The target is a phosphopantetheine-binding protein from Streptomyces.

Target sequence: MERQDFYRTFSGILRTIRAPREFPDPAPDDNLWDLGHLDSFAMVELLIHLEELTGQEITLTADSLRNFHTMERIYDSYFAKEAA

Starting nanobody (VHH), numbered sequentially along the chain: QVQLVESGGGLVQAGGSLRLSCAASGNIYNILVRGWYRQTPGSQRELVATIEYDDTNYAGNTNYVDSVKGRFTISGDNAKNTVYLQMSSLKPEDTAVYYCNLLQQLEVDEEMGFYWGQGTQVTVSS

The two are predicted to dock like this:
């Protein structure tokens, strides 16, 4: 999945999770927890949506809390393509 | 490693009640959220109810999908590592496989664990 396509898709997922709250799209390096987009409940909903997006379970790794701070960290940790 | 086991599902007449249980076993650390979701064939899992925990494993905020508010109650028993879903005034539209889940923060290294049960069938006849 390409990086810019992921950012657009992720922003849509956040709006679904936080409905009816309206948000501007986050920047790739915006801290999602500081902005209030993620908390413990939203984390569960996000994992469910990301599993649906990939078609498989998202395996949480070491530093999972840090990796879920920004869209770019999530992309780099779970969605970046392996070398072609 | 955490295992979640649901129980209490079955067949019930419309207007009836059921109590679902979800027992957790294994390496339990700092629980963040426990919840109940349900799924019908051809659909994604739908939120039913969640209960959030604070940093002392004290249960706090609950969330419900609008269609079950006033009819379903989520609660916990920390001594048994179990959460419950009390379902009352059941409707045929509540028919689904009900899954519990658990999100925890592990004791070391900012790791998280997210786990699902295997599901229990609830069937509400008209």
């Amino acid at each position: 999945m390409e990086r810019q396509d992921f950012y657009r898709t992720f922003s849509g997922i956040l709006r679904t999770i936080r409905a009816p709250r309206e948000f501007p799209d986050p920047a790739p390096d915006d801290n999602l927890w500081d902005l209030g987009h993620l908390d413990s409940f939203a984390m569960v909903e996000l994992l469910i949506h990301l599993e649906e997006l990939t078609g498989q379970e998202i395996t949480l790794t070491a530093d999972s809390l840090r990796n879920f701070h920004t869209m770019e960290r999530i992309y780099d940790s779970y969605f970046a393509k392996e070398a072609a | 490693q955490v295992q979640l086991v649901e129980s209490g599902g079955g067949l019930v007449q419309a207007g009836g009640s059921l109590r679902l249980s979800c027992a957790a076993s294994g390496n339990i650390y700092n629980i963040l959220v426990r919840g109940w979701y349900r799924q019908t064939p051809g659909s994604q899992r739908e939120l039913v109810a969640t209960i959030e925990y604070d940093d002392t494993n004290y249960a706090g905020n609950t969330n419900y999908v609008d269609s079950v508010k006033g009819r379903f109650t989520i609660s916990g028993d920390n001594a048994k590592n179990t959460v419950y879903l009390q379902m009352s005034s059941l409707k045929p539209e509540d028919t689904a496989v009900y899954y519990c889940n658990l999100l925890q923060q592990l004791e070391v290294d900012e790791e998280m664990g997210f786990y699902w049960g295997q599901g229990t069938q609830v069937t509400v006849s008209s």

All structures and binding outcomes described here are computed predictions; none has been measured.

## Trial 1: position 50

With T50->Y in the binder's CDR2, predicted binding is stronger. Both side chains rest against target F41, but tyrosine offers a broad aromatic face, which probably covers that ring better than the small threonine can. Although binder Y37 loses its packing against target E45, the variant becomes the reference, the design on which the next substitutions are made.

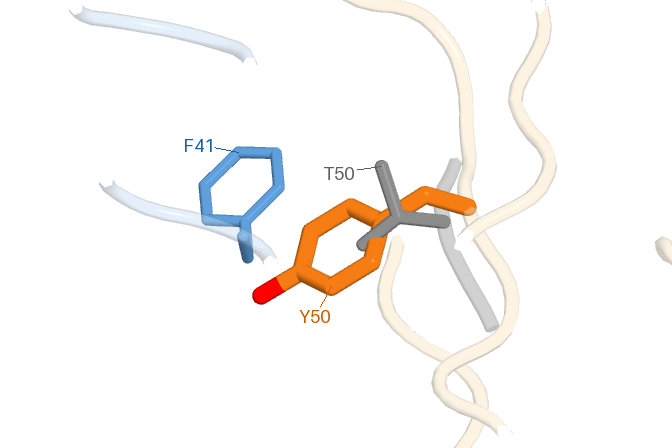
T50->Y beside target F41, with the old side chain in gray, the new one in orange and the target in blue. Only one of the repeated predictions is pictured each time, with dashes for its possible hydrogen bonds; the description keeps to bonds found in a majority of the models.

## Trial 2: position 103

The CDR3 substitution L103->M is predicted to be strongly deleterious and is not kept. Leucine lies against M43 and V44 on a target helix, whereas the methionine variant cannot be placed reliably on the target. Both residues are hydrophobic, so the site seems to depend on leucine's compact, branched shape.

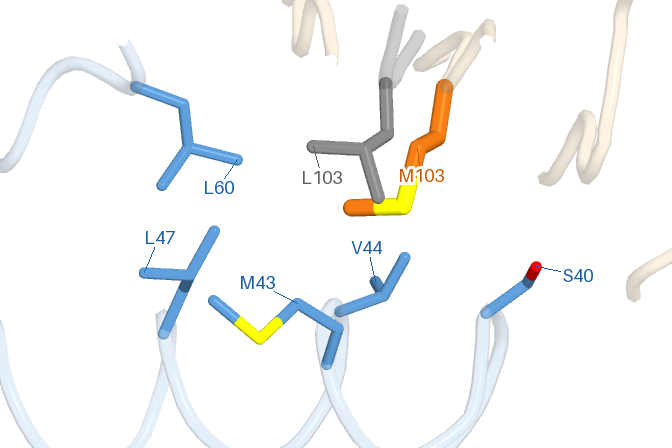
L103->M with target S40, M43, V44, L47 and L60.

## Trial 3: position 33

V33->L, in CDR1, sends computed binding sharply down, and valine stays. Valine touches target S40 and V44; leucine keeps S40 but trades V44 for F41. Elsewhere, binder L103 gains contact with target S40, and binder M112 loses its backbone hydrogen bond to target S64. One extra carbon may be enough to shift how the nanobody sits on the helix.

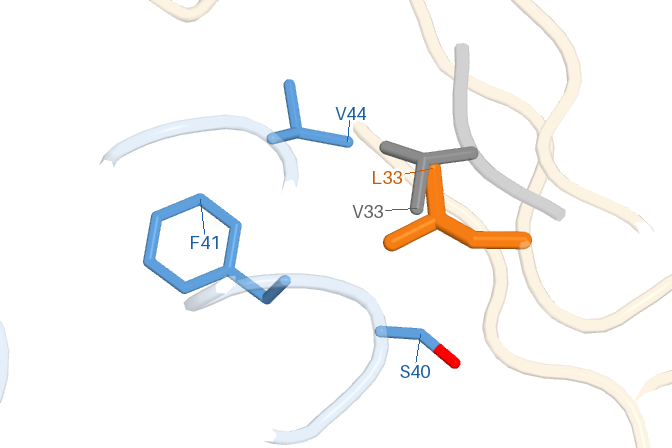
V33->L with target S40, F41 and V44.

## Trial 4: positions 50, 56 and 114

Under Y50->T + T56->N + F114->L, the modelled interface deteriorates severely. In the reference, binder Y50 meets target F41, binder F114 in CDR3 covers target V44 and L47, and binder T56 in CDR2 has no consistent partner. The variant has no dependable binding mode. Removing two aromatic rings from hydrophobic contacts is a plausible cause, though the three effects cannot be separated. The reference stands.

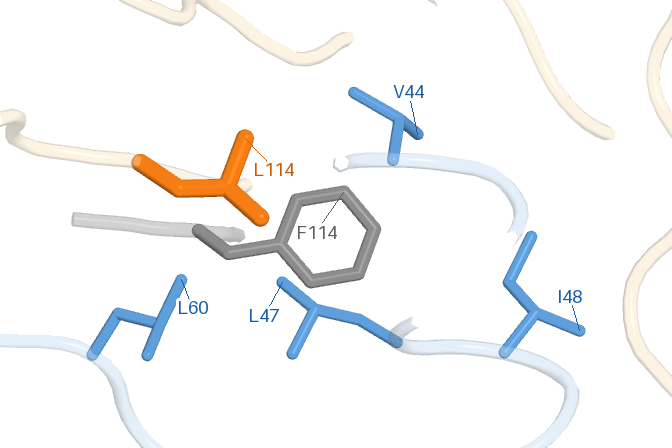
F114->L with target V44, L47, I48 and L60.

## Trial 5: position 111

E111->T, in CDR3, is predicted to be neutral. Glutamate lies along T61 and A62 in a target loop, and threonine retains only the A62 contact. Neither the negative charge nor the reach to target T61 appears important in this background. The reference keeps E111.

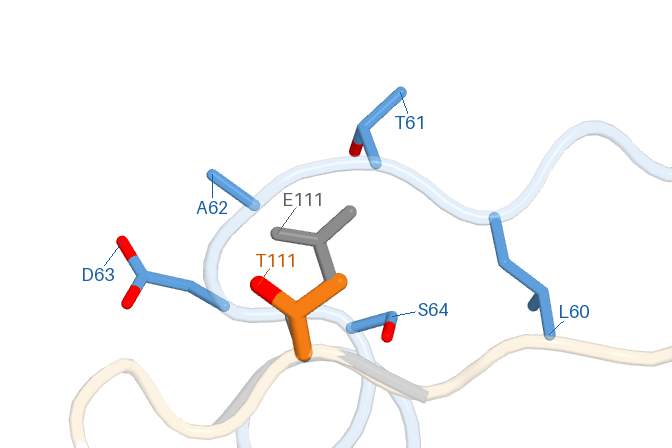
E111->T alongside target residues L60 to S64.

## Trial 6: position 103

Predicted binding is far weaker with L103->E, which is discarded. Leucine's contacts with target M43 and V44 give way to a complex with no well-defined arrangement. Burying a carboxylate against these nonpolar residues is likely to be costly. Since methionine also fares badly here, however, the loss of leucine's shape may matter as much as the added charge.

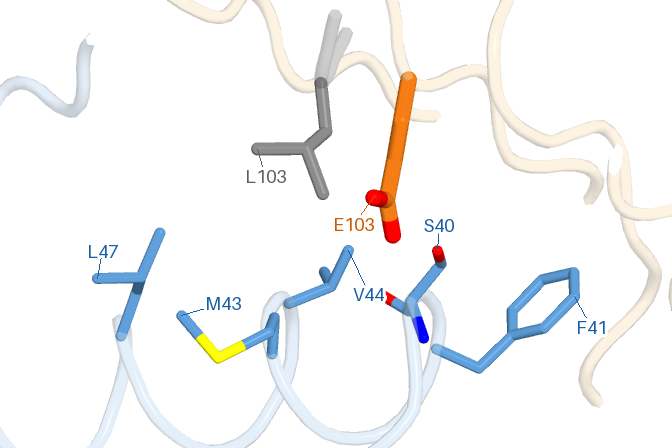
L103->E with target S40, F41, M43, V44 and L47.

## Trial 7: positions 112, 113 and 114

M112->F + G113->R + F114->M lowers computed binding steeply, so the reference is unchanged. Before these CDR3 substitutions, M112 contacts target M43 and L65 and makes a backbone hydrogen bond to target S64. Binder G113 grazes target L60, and binder F114 covers target V44 and L47. Afterwards, the nanobody's placement is uncertain. A rigid ring at 112, a bulky charged residue replacing glycine, or the missing ring at 114 could each spoil the fit.

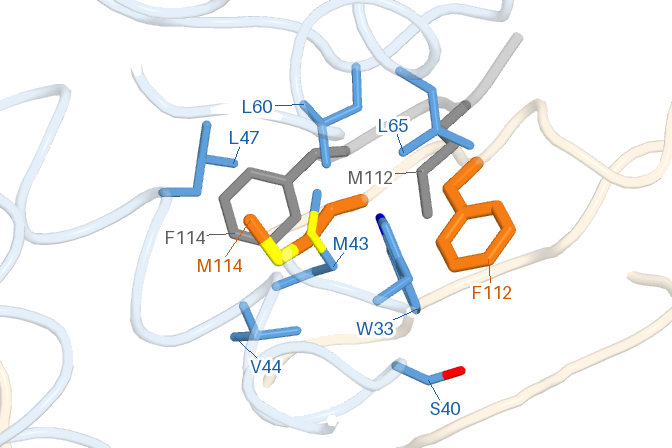
M112->F and F114->M among target residues including M43, V44, L47, L60 and L65.

## Trial 8: position 105

The modelled interface improves with Q105->F in CDR3. In the reference, glutamine holds no lasting contact with the target, while phenylalanine settles against target L65, a natural partner for a nonpolar ring. Binder D109 also gains a backbone hydrogen bond with target D63, binder M112 reaches target F68, and binder F114 reaches target I48. These gains suggest that the ring helps seat the whole loop. F105 joins Y50 in the reference.

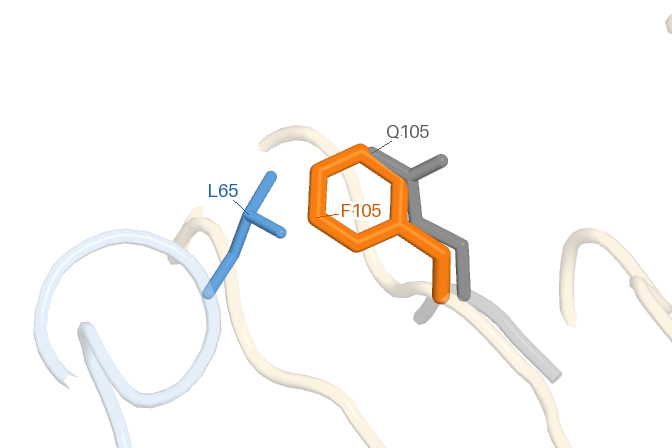
Q105->F beside target L65.

## Trial 9: positions 32, 109 and 110

L32->M + D109->W + E110->D is predicted to be beneficial, and all three substitutions enter the reference. In CDR1, M32 rests against target S40, which leucine only brushes. In CDR3, W109 preserves aspartate's contact with target A62 and its backbone hydrogen bond with target D63, while removing a negative charge near that acidic residue.

The contacts change most at binder position 110. Glutamate pairs its backbone with those of target S64 and L65. The shorter aspartate extends this pairing to target D63 and engages target R66 through packing, a salt bridge and a hydrogen bond to its backbone. These additions may outweigh its closeness to the like charge of D63. Binder M112 also picks up target L60. D110 is an attractive explanation, but no variant isolates it.

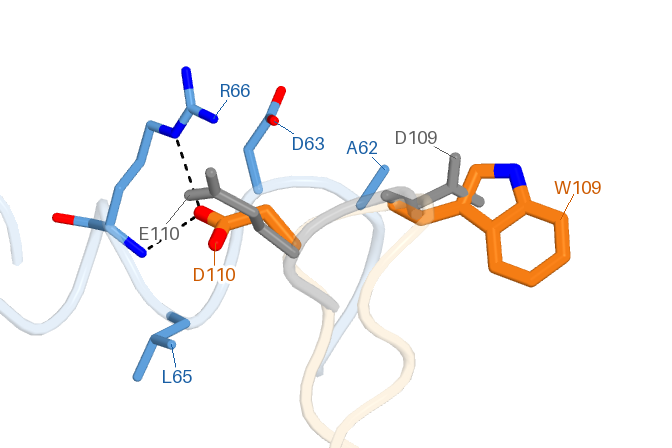
E110->D and D109->W with target A62, D63, L65 and R66.

## Trial 10: positions 50, 101 and 110

With Y50->R + N101->Y + D110->T, predicted binding is much weaker, and the reference is retained. No trustworthy complex emerges, so any explanation rests on the old contacts. Arginine removes the ring facing target F41, and threonine cannot form a salt bridge with target R66. Binder N101, in CDR3, only skims target V44 and I48, but there may be too little room there for tyrosine.

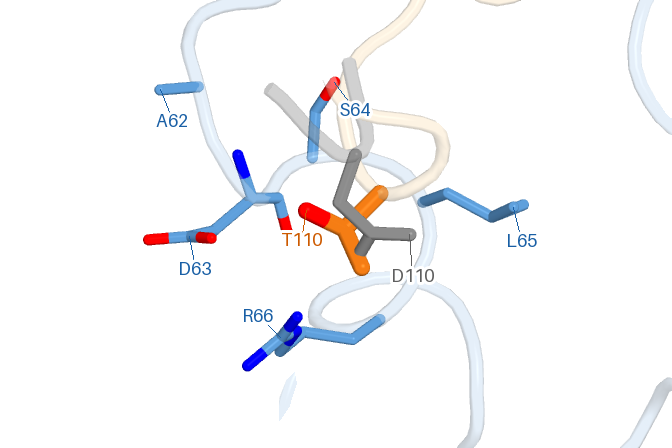
D110->T, overlaid on the reference pose, with target residues A62 to R66.

## Trial 11: positions 50, 101 and 111

Computed binding falls a long way for Y50->D + N101->E + E111->G, and none is carried forward. The variant's position on the target is unresolved. In the reference geometry, the new carboxylates would lie near nonpolar target F41, V44 and I48, probably a poor match. Glycine removes a side chain that lies along target T61 and A62 and hydrogen bonds to the A62 backbone, and it may also loosen CDR3.

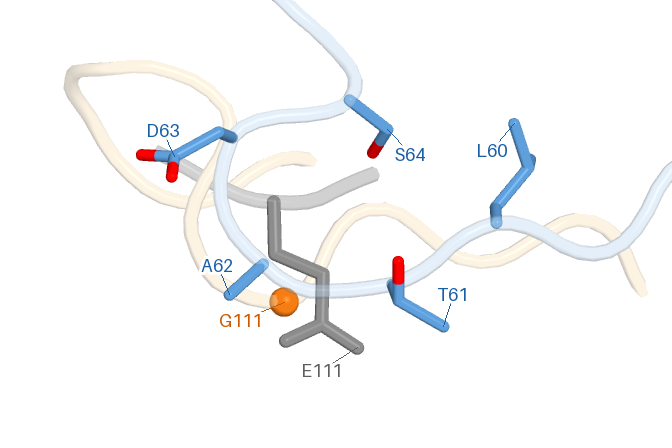
E111->G, superimposed on the reference pose, with target residues L60 to S64.

## Trial 12: positions 50, 105 and 114

Y50->H + F105->I + F114->H makes the modelled interface deteriorate markedly and is set aside. Binder H50 touches target F41 and E45, and binder I105 still meets target L65. Binder H114, however, holds only target L47, giving up V44 and I48.

Neighboring contacts rearrange: target F41 gains binder V33 but loses binder L47, binder Y37 regains its packing with target E45, and binder W109 leaves target A62. Binder E52 also moves away from the like charge of target D39. Poorer coverage of the hydrophobic helix by the smaller, more polar histidines is a reasonable reading, though I105 may contribute.

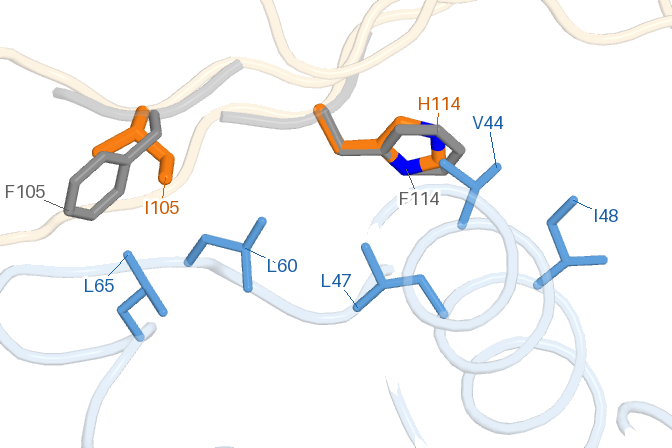
F114->H and F105->I with target V44, L47, I48, L60 and L65.

## Trial 13: position 109

W109->Y leaves computed binding essentially unchanged, and the reference keeps tryptophan. Either ring touches target A62, and the backbone hydrogen bond with target D63 persists. Aspartate makes the same contacts in trial 8, which suggests that they depend little on the identity of this side chain.

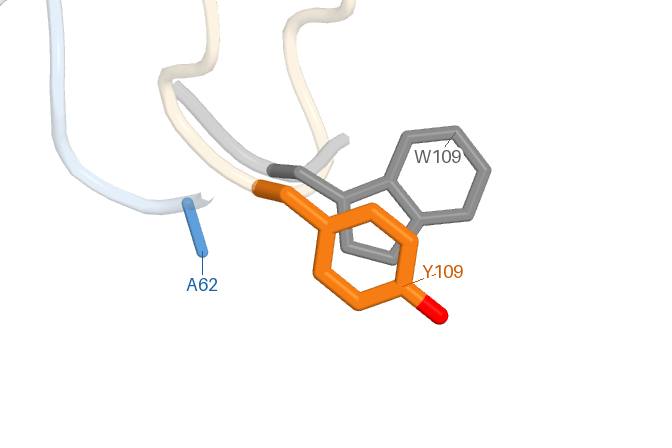
W109->Y beside target A62.

## Trial 14: positions 50, 103 and 110

The combination Y50->T + L103->F + D110->L is predicted to be highly deleterious and is not adopted. Binder T50 still touches target F41, and binder F103 adds target S40 to M43 and V44. Binder L110 makes only glancing contact with target A62, L65 and R66, without the backbone pairing or the salt bridge. Target A62 also loses its packing with binder W109 and its hydrogen bond from binder E111, while binder E52 moves away from target D39. CDR3 appears to lose its grip here, whether through L110 itself or through displacement by the other substitutions.

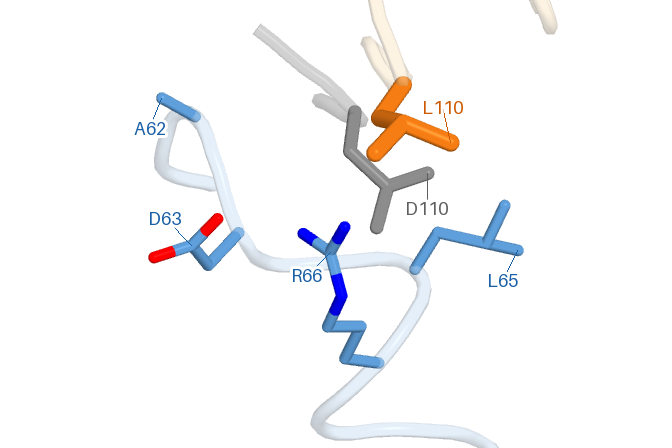
D110->L with target A62, D63, L65 and R66.

## Trial 15: positions 103, 110 and 111

Predicted binding is far weaker after L103->M + D110->N + E111->H, so the reference holds. The variant finds no convincing orientation on the target. Asparagine lacks the charge that pairs with target R66, and histidine replaces the glutamate beside target T61 and A62. Yet L103->M, facing target M43 and V44, causes a large predicted loss alone in trial 2, so little can be concluded about the other two.

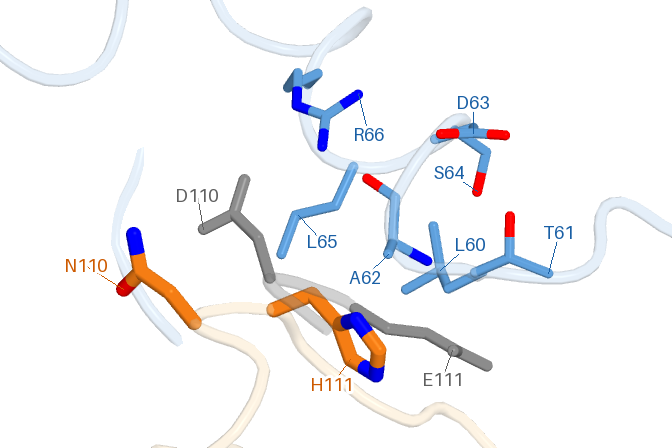
D110->N and E111->H alongside target residues L60 to R66.

## Trial 16: positions 105, 110 and 111

F105->Y + D110->E + E111->D brings computed binding down sharply and is not kept. Binder Y105 has no stable contact with target L65, perhaps because its hydroxyl suits that nonpolar site poorly. Binder E110 retains backbone pairing with target S64 and L65, but loses target R66 and the bond to target D63 while remaining near the latter's negative charge. Binder D111 keeps target A62, loses T61 and moves its hydrogen bond to the D63 backbone. Binder W109 parts from both target A62 and D63. Chemically conservative substitutions can thus add up to a substantially altered fit.

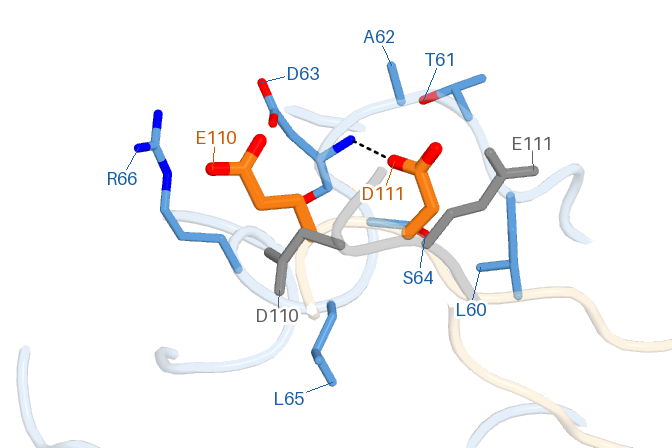
D110->E and E111->D alongside target residues L60 to R66.

## The resulting design

The best design is the reference established in trial 9, carrying L32->M + T50->Y + Q105->F + D109->W + E110->D. Its predicted binding is far stronger than that of the starting nanobody, and its interface is modelled with confidence.

Final sequence: QVQLVESGGGLVQAGGSLRLSCAASGNIYNIMVRGWYRQTPGSQRELVAYIEYDDTNYAGNTNYVDSVKGRFTISGDNAKNTVYLQMSSLKPEDTAVYYCNLLQFLEVWDEMGFYWGQGTQVTVSS

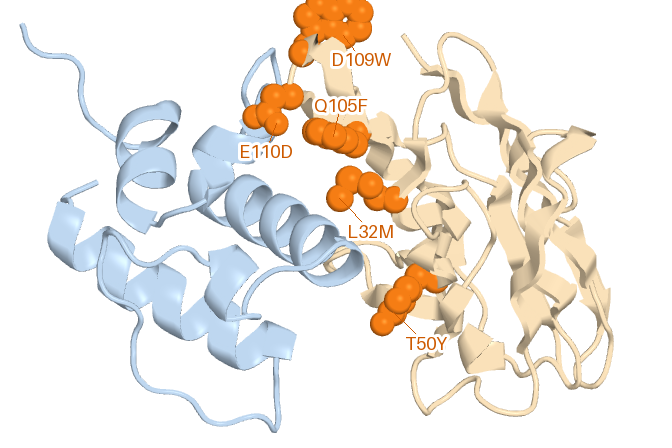
The final complex, with the target in pale blue, the binder in pale orange and side chains that differ from the start as orange spheres.

## What the target asks of a binder

Against the target helix bearing F41, M43, V44, L47 and I48, the predictions favor closely fitted hydrophobic side chains: valine at binder position 33, tyrosine at 50, leucine at 103 and, on the evidence of combined substitutions only, phenylalanine at 114. Binder framework residues Y37, Q44, L47 and W116 complete this surface but remain untested.

Along target L60 to F68, the predictions favor a CDR3 that combines backbone pairing with nonpolar packing from F105 and M112. Aspartate appears to suit binder position 110, where it reaches target R66. Binder positions 109 and 111 are more tolerant, accepting tyrosine and threonine respectively.

The clearest substitutions to avoid are leucine at binder position 33 and methionine or glutamate at 103. Combinations that put charged or more polar residues against the hydrophobic helix, or give up D110, are also consistently disfavored in the predictions.